# Editing a minibinder against a Tsukamurella tautomerase

An arginine near the C-terminus of the target, a tautomerase enzyme from Tsukamurella pulmonis, lay among tyrosine rings and an aspartate supplied by a 75-residue minibinder. All structures and binding outcomes here were computed, not measured.

Target sequence: MPMIDLNLPADALTPEREQQLVDELTTILVKAEGADATNPIVRQIAWVVVHHTPIYAGGKPPAKPHYRVITSVPEGQVNTLDRRRALVAEVTAAVVKAEGSGDPDAHHRVWVFPLEIPEGRWGAGGDIMGLADIINSVIGDEEKAREAAGRRIARSRAERGIGIG

Starting binder: GGGKVISDEEKFRIVREWARENGIDTSLIYNVYDFADWLAEDDPEHAEYFADFLEDKDPELARYIRSYLEELEEE

Modelled complex:
């Protein structure tokens, strides 16, 4: 149950390339969480929000488009630095491909923020959607969903305590 | 990336097949990282076998499993 905020200038991409990017980002984010990107239930709860907006660099209009991508996942869903590195790399590559400019420095104009939403802070359907609730909606087994959620959250919290170094 | 990366459809198929061959319930394998975490914590010998199986198929997941196994041993 992930979300991407894609921020880009209105004229950065053609409508066709933007649609292709949105589809690719959906797949990338679902895969980064370790879920089955071919499952239609899984895909339906993965959202991309497109913000057509000016982006300024150094306080000025830049000569080339700049992109901000915020990937938001429930706590524990992309729980290691290596997994977040892979996510950032894949998102950056997808945006550069969609731009299609051939600029060898295009990746420098893409920033990606791989965020976690703390357990208890994801509201959906008029209520708080816990990680166990999300997993249960996919697997249909409450006890296993609670156990999996507990493992993911505990490990993510332990990494933050260990990896702050 | 440097290694072979399998498609998502193929990944879930081979993970379920491997689990079946090793006597592990396949019905709830919807997330490869959940399966890997569970296996590392509850059945570390099979987690080692799974990492070995994945080495040329999904080297990132194999590294993830081995890293977690090392963390568990250091406790």
């Amino acid at each position: 149950m992930p979300m991407i905020d894609l921020n880009l200038p209105a004229d950065a991409l053609t409508p066709e390339r933007e649609q292709q990017l949105v589809d690719e980002l959906t797949t990338i984010l679902v895969k980064a969480e370790g879920a089955d990107a071919t499952n239609p239930i899984v895909r339906q709860i993965a959202w991309v929000v497109v913000h057509h907006t000016p982006i300024y660099a150094g306080g000025k209009p830049p000569a080339k488009p700049h992109y901000r991508v915020i990937t938001s996942v429930p706590e524990g869903q992309v729980n290691t630095l290596d997994r977040r590195r892979a996510l950032v790399a894949e998102v950056t590559a997808a945006v550069v491909k969609a731009e299609g400019s051939g600029d060898p420095d295009a990746h420098h104009r893409v920033w990606v923020f791989p965020l976690e939403i703390p357990e208890g802070r994801w509201g959906a359907g008029g209520d708080i959607m816990g990680l166990a609730d999300i997993i249960n909606s996919v697997i249909g087994d409450e006890e296993k969903a609670r156990e999996a959620a507990g493992r993911r959250i505990a490990r993510s919290r332990a990494e933050r305590g260990i990896g702050i170094g | 990336g440097g290694g072979k990366v399998i498609s998502d459809e193929e990944k879930f198929r081979i993970v379920r097949e491997w689990a079946r061959e090793n006597g592990i319930d396949t019905s709830l394998i919807y997330n490869v990282y959940d399966f890997a975490d569970w296996l590392a914590e509850d059945d570390p010998e099979h987690a080692e076998y799974f990492a070995d199986f994945l080495e040329d198929k999904d080297p990132e997941l194999a590294r993830y499993i081995r890293s977690y196994l090392e963390e568990l041993e250091e406790e």

That arginine, R155, shared a basic helical face with R151 and R152. The target also offered a loop running from G34 to T38, a hydrophobic patch around I139, and a helix bearing R83. Each variant was made from the best design so far.

## E41P

Predicted binding deteriorated sharply versus the starting design. In binder helix 2, E41 had packed against the target's R151 and formed a salt bridge with it; with proline, no reliable pose emerged. Proline removes both the charge and the backbone NH, so it may also have disturbed the helix.

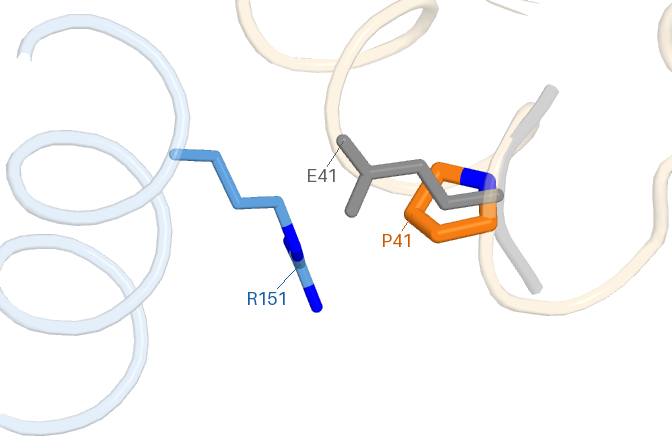
E41P beside target R151, with the old side chain gray, the new one orange and the target blue. Only one of the repeated predictions is pictured each time, with dashes for its possible hydrogen bonds; a bond that most other predictions lack is treated as absent in the text.

## F12N and Y68E

This pair yielded a binder expected to grip far less firmly. Binder F12, in helix 1, had rested on target A35 and D36, and Y68, in helix 4, on R155. With both rings replaced by polar groups, the binder could not be placed confidently, and neither edit could be singled out.

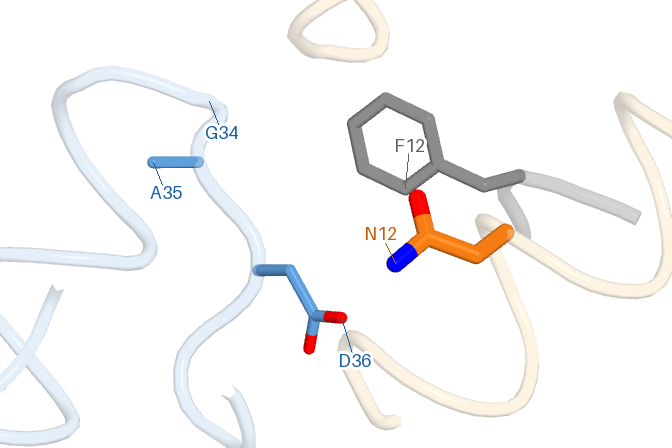
F12N with target G34, A35 and D36.

## E60T

The model suggested that E60T enhanced recognition. The helix 4 glutamate had only grazed target D82, R83 and A86, whereas threonine settled against R83 and A86, although binder Y64 lost its hydrogen bond to target N79. A compact, neutral side chain probably fitted better beside the acidic D82. E60T was carried forward.

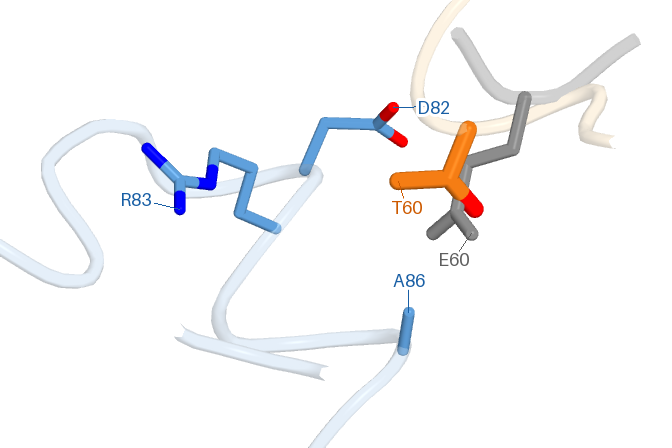
E60T with target D82, R83 and A86.

## F12L and Y64W

These edits brought a large predicted impairment and left no dependable pose. Binder F12 had covered target A35 and D36, while Y64 had nestled among T80, R83 and R155, hydrogen-bonding to the last. Tryptophan is bulkier and lacks the hydroxyl, but its effect was entangled with the leucine's.

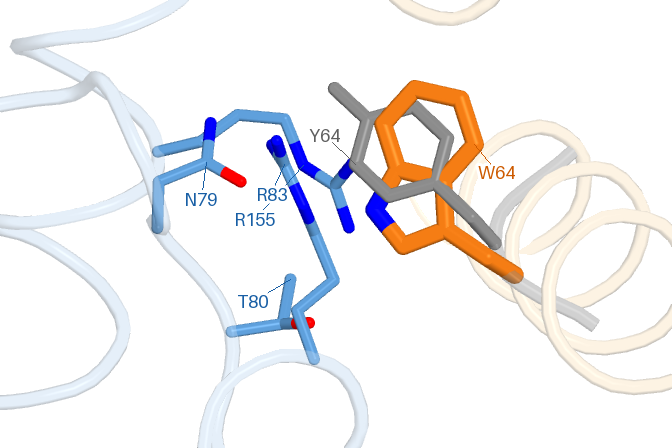
Y64W, laid onto the earlier design's pose, with target N79, T80, R83 and R155.

## E71S

For E71S, the computed verdict was neutral. Serine gave up the salt bridge between binder E71, in helix 4, and target R155. That pairing apparently added little, perhaps because other binder residues already engaged the arginine. The edit was not kept.

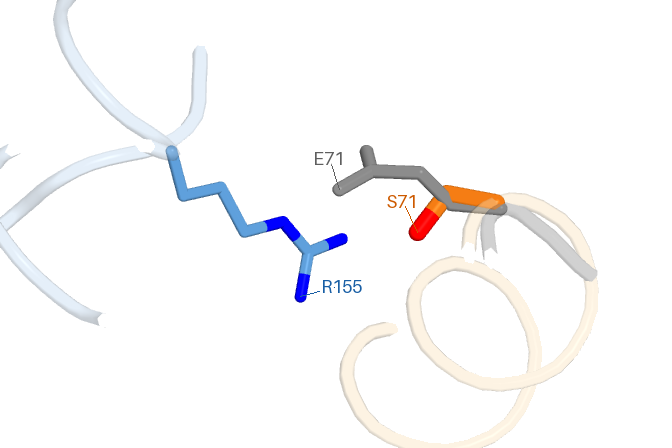
E71S with target R155.

## F12M

Modelled binding deteriorated versus the best design so far. Methionine did not maintain the ring's contact with target A35 and D36, and binder E41 stopped packing against R151. A flexible chain seemed a poor substitute for a flat ring on this loop.

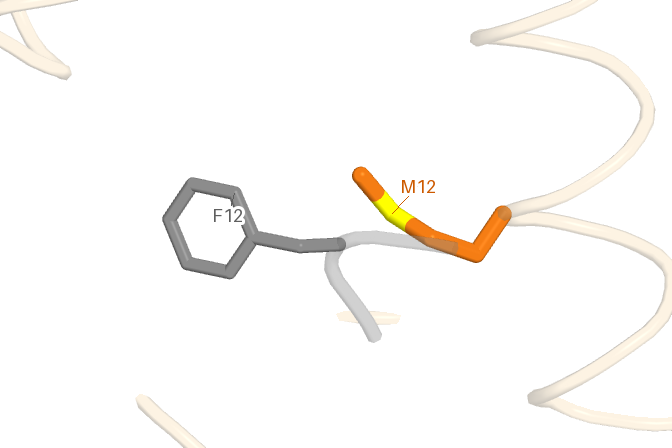
F12M, with the old binder laid onto the new pose and no target residue near enough to draw.

## N31D

N31D gave a binder predicted to hold far less firmly, with no convincing pose. In a binder loop, N31 had hydrogen-bonded to the backbone of target E33 and lain against G34. Aspartate has nearly the same shape but is charged and cannot donate a hydrogen bond, which probably explained the loss.

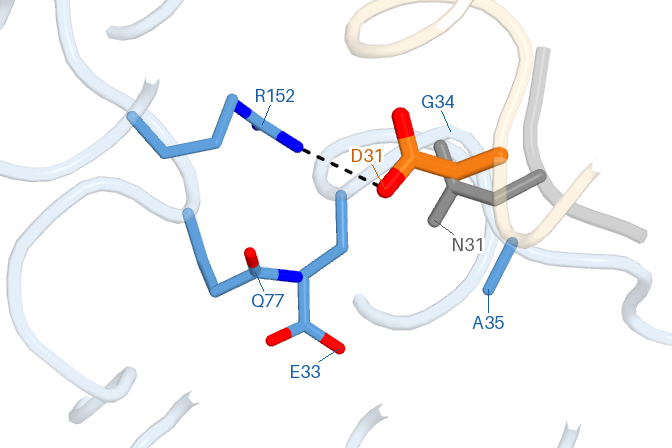
N31D with target E33, G34, A35, Q77 and R152.

## F12L and E71S

In the model, this pair hindered recognition. Binder position 12 let go of target A35 and D36, and position 71 of R155. The pose shifted: binder Y30 moved from I135 and I139 onto G34 through D36, and D8 left K31. Since E71S alone had been neutral, leucine was the likelier cause.

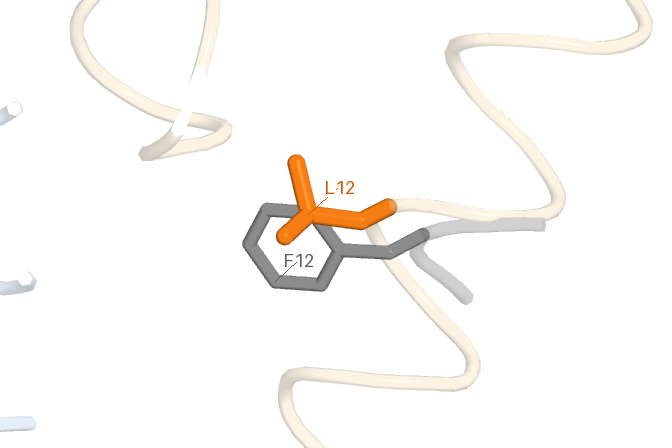
F12L, with the old binder laid onto the new pose and no target residue within drawing range.

## Y68W

Y68W had essentially no net effect on predicted binding. Tryptophan lay against target R155 as tyrosine had, suggesting that either aromatic face could accommodate the arginine. The binder kept its tyrosine.

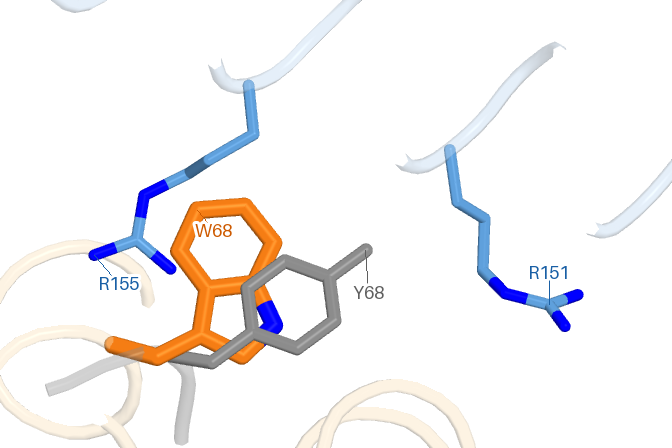
Y68W with target R151 and R155.

## Y30W

The modelled verdict on Y30W was neutral. From the binder's loop, either ring covered target I135, V138 and I139. This hydrophobic patch seemed to accept the extra bulk without rewarding it, and Y30 stayed.

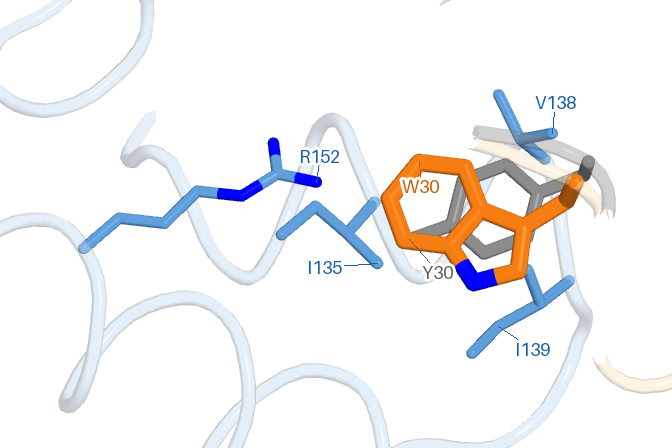
Y30W with target I135, V138, I139 and R152.

## F50L

Predicted binding improved over the best design so far. Neither residue at this helix 3 position touched the target consistently. Elsewhere, binder D34 gained packing against target R152, and D8 approached the like-charged E90. The contacts did not clearly explain the gain, though internal repacking was plausible. F50L was kept alongside E60T.

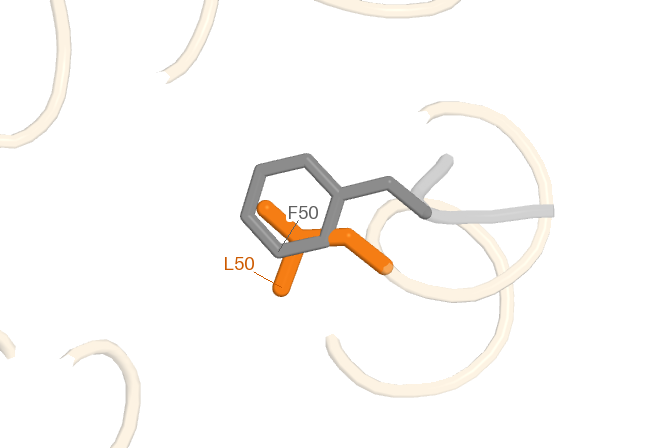
F50L, with no target residue close enough to draw.

## F12M with L50 in place

On this background, F12M yielded a far weaker predicted grip. Contact with target A35 and D36 vanished again, and binder D34 no longer packed against R152. Hydrophobicity alone appeared insufficient at position 12.

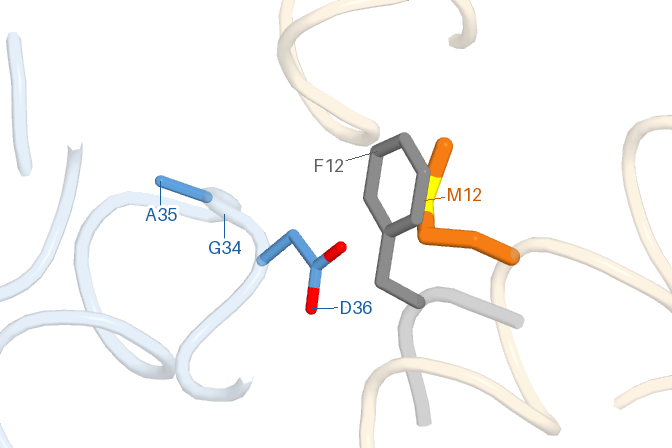
F12M with target G34, A35 and D36.

## D8N

The model indicated that D8N hindered recognition. In binder helix 1, D8 had leaned on target K31, near E90. Asparagine kept K31, added packing against A37 and hydrogen-bonded to the A35 and A37 backbone. Binder I6 and R16 also gained polar contacts, while D34 lost its packing on R152. The richer contacts did not explain the decline; losing negative charge beside K31 may have mattered more.

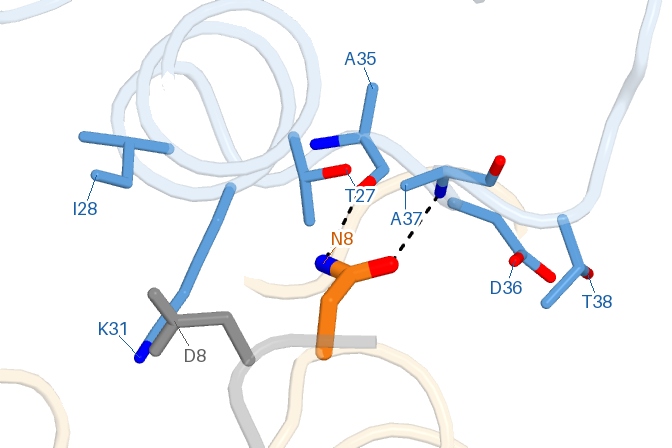
D8N with target residues including K31, A35 and A37.

## D8H

A predicted impairment followed D8H. Histidine lay against target T27 and K31 and removed the like-charge pairing with E90. Like asparagine, however, it lacked the carboxylate, consistent with a preference for an acid beside the lysine.

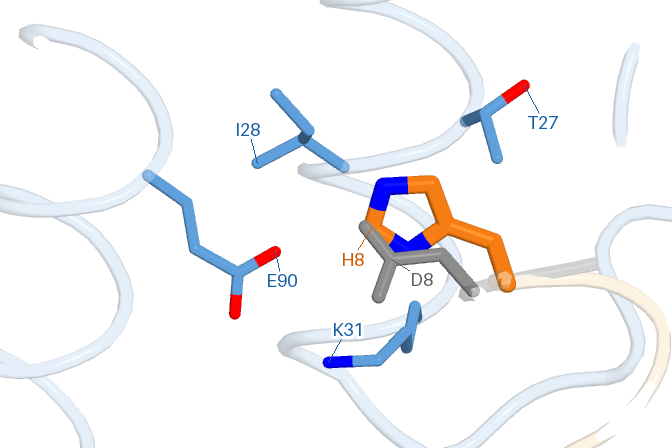
D8H with target T27, I28, K31 and E90.

## E41A

For E41A, the computed verdict was unfavorable. Alanine lost the packing and salt bridge with target R151, although binder E71 gained packing against R155. Because alanine suits helices, this suggested that the glutamate itself mattered, and that proline's larger penalty included backbone strain.

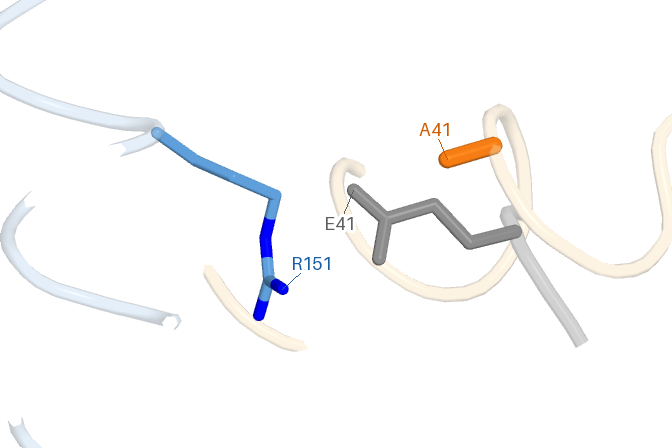
E41A with target R151.

## E71R

Modelled binding fell below that of the best design so far. The salt bridge to target R155 became a meeting of positive charges, and binder D34 lost its packing on R152. Since serine had been tolerated here, repulsion was a likelier cause than the missing bridge.

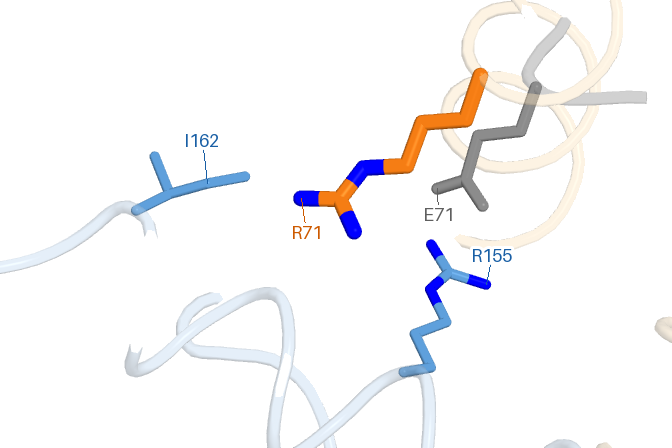
E71R with target R155 and I162.

## N31R

N31R produced a binder expected to grip far less firmly. Asparagine's fit against target E33 and G34 gave way to an uncertain pose. Arginine can donate hydrogen bonds, but was probably too long for this close approach to the backbone.

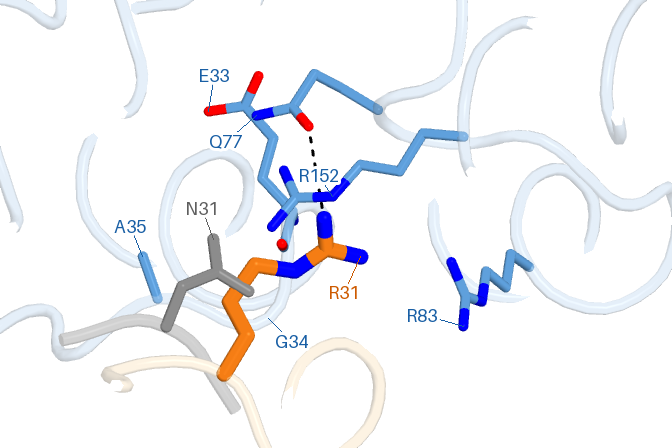
N31R with target residues including E33, G34, R83 and R152.

## I14V and V32T

The model suggested that these edits enhanced recognition. Binder position 14, in helix 1, had no persistent target contact before or after. In helix 2, T32 kept valine's backbone hydrogen bond with target G34 and replaced its packing with a side-chain hydrogen bond to that glycine's backbone. Binder D34 traded packing on R152 for a salt bridge with R151. The hydroxyl offered a plausible explanation, but neither edit was tested alone. Both were carried forward.

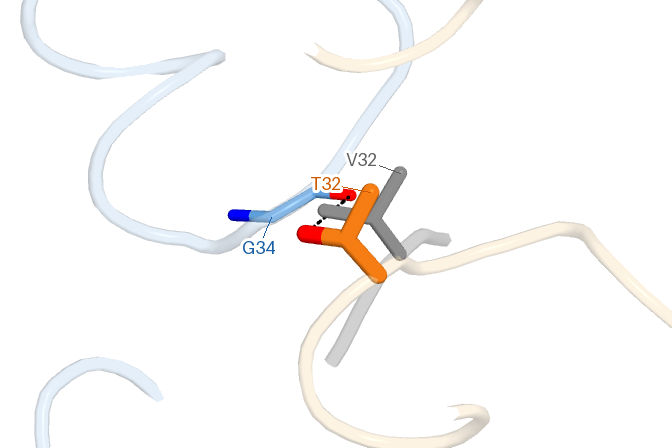
V32T with target G34.

## D8N and T60A

Together, these edits impaired predicted binding. Binder D8 had by now formed a salt bridge with target K31; asparagine lost it, while keeping the packing and hydrogen-bonding to E90. A60 merely brushed target A86, where threonine had rested on R83 and A86. Either loss could have contributed.

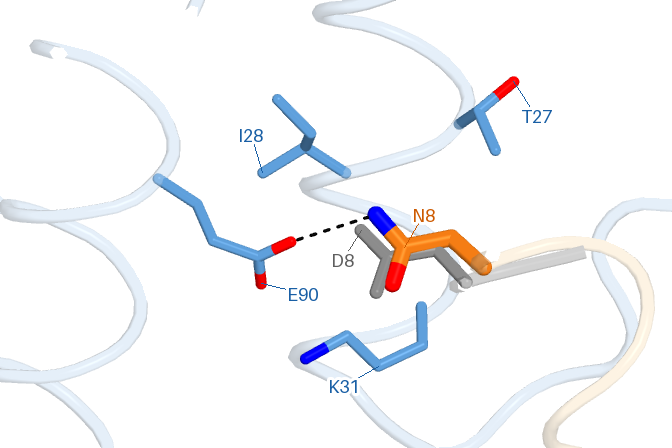
D8N with target T27, I28, K31 and E90.

## The design with I14V, V32T, F50L and E60T

The best design overall carried these four edits and was predicted to bind far better than the start, with a confidently modelled interface.

Final sequence: GGGKVISDEEKFRVVREWARENGIDTSLIYNTYDFADWLAEDDPEHAEYLADFLEDKDPTLARYIRSYLEELEEE

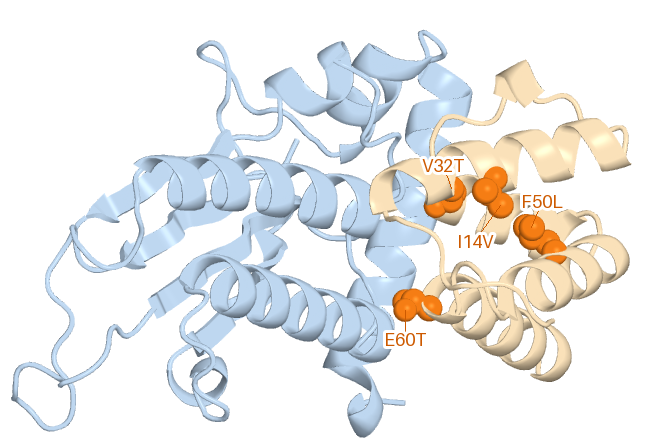
The final complex, with the target pale blue, the binder pale orange and side chains that differ from the start as orange spheres.

## What this target wanted

Along the target's E33 to D36 stretch, the predictions favored a phenylalanine at binder position 12 and precise hydrogen bonding to the target backbone, from N31 and the main chain of residue 32. A threonine hydroxyl at 32 possibly helped. The I135 and I139 patch accepted tyrosine or tryptophan at binder position 30, while R83 and A86 were better served by threonine than glutamate at 60.

The target's basic residues favored acids and rings: binder D8 beside K31, E41 against R151, and tyrosine or tryptophan at 68 against R155. Binder D34, D37 and Y64 also engaged these arginines, though none was edited alone.

The predictions argued against nonaromatic replacements at 12, charged residues at 31, proline at 41, removing the acids at 8 or 41, and a positive charge at 71. Larger rings brought no predicted gain, and extra contacts did not guarantee one.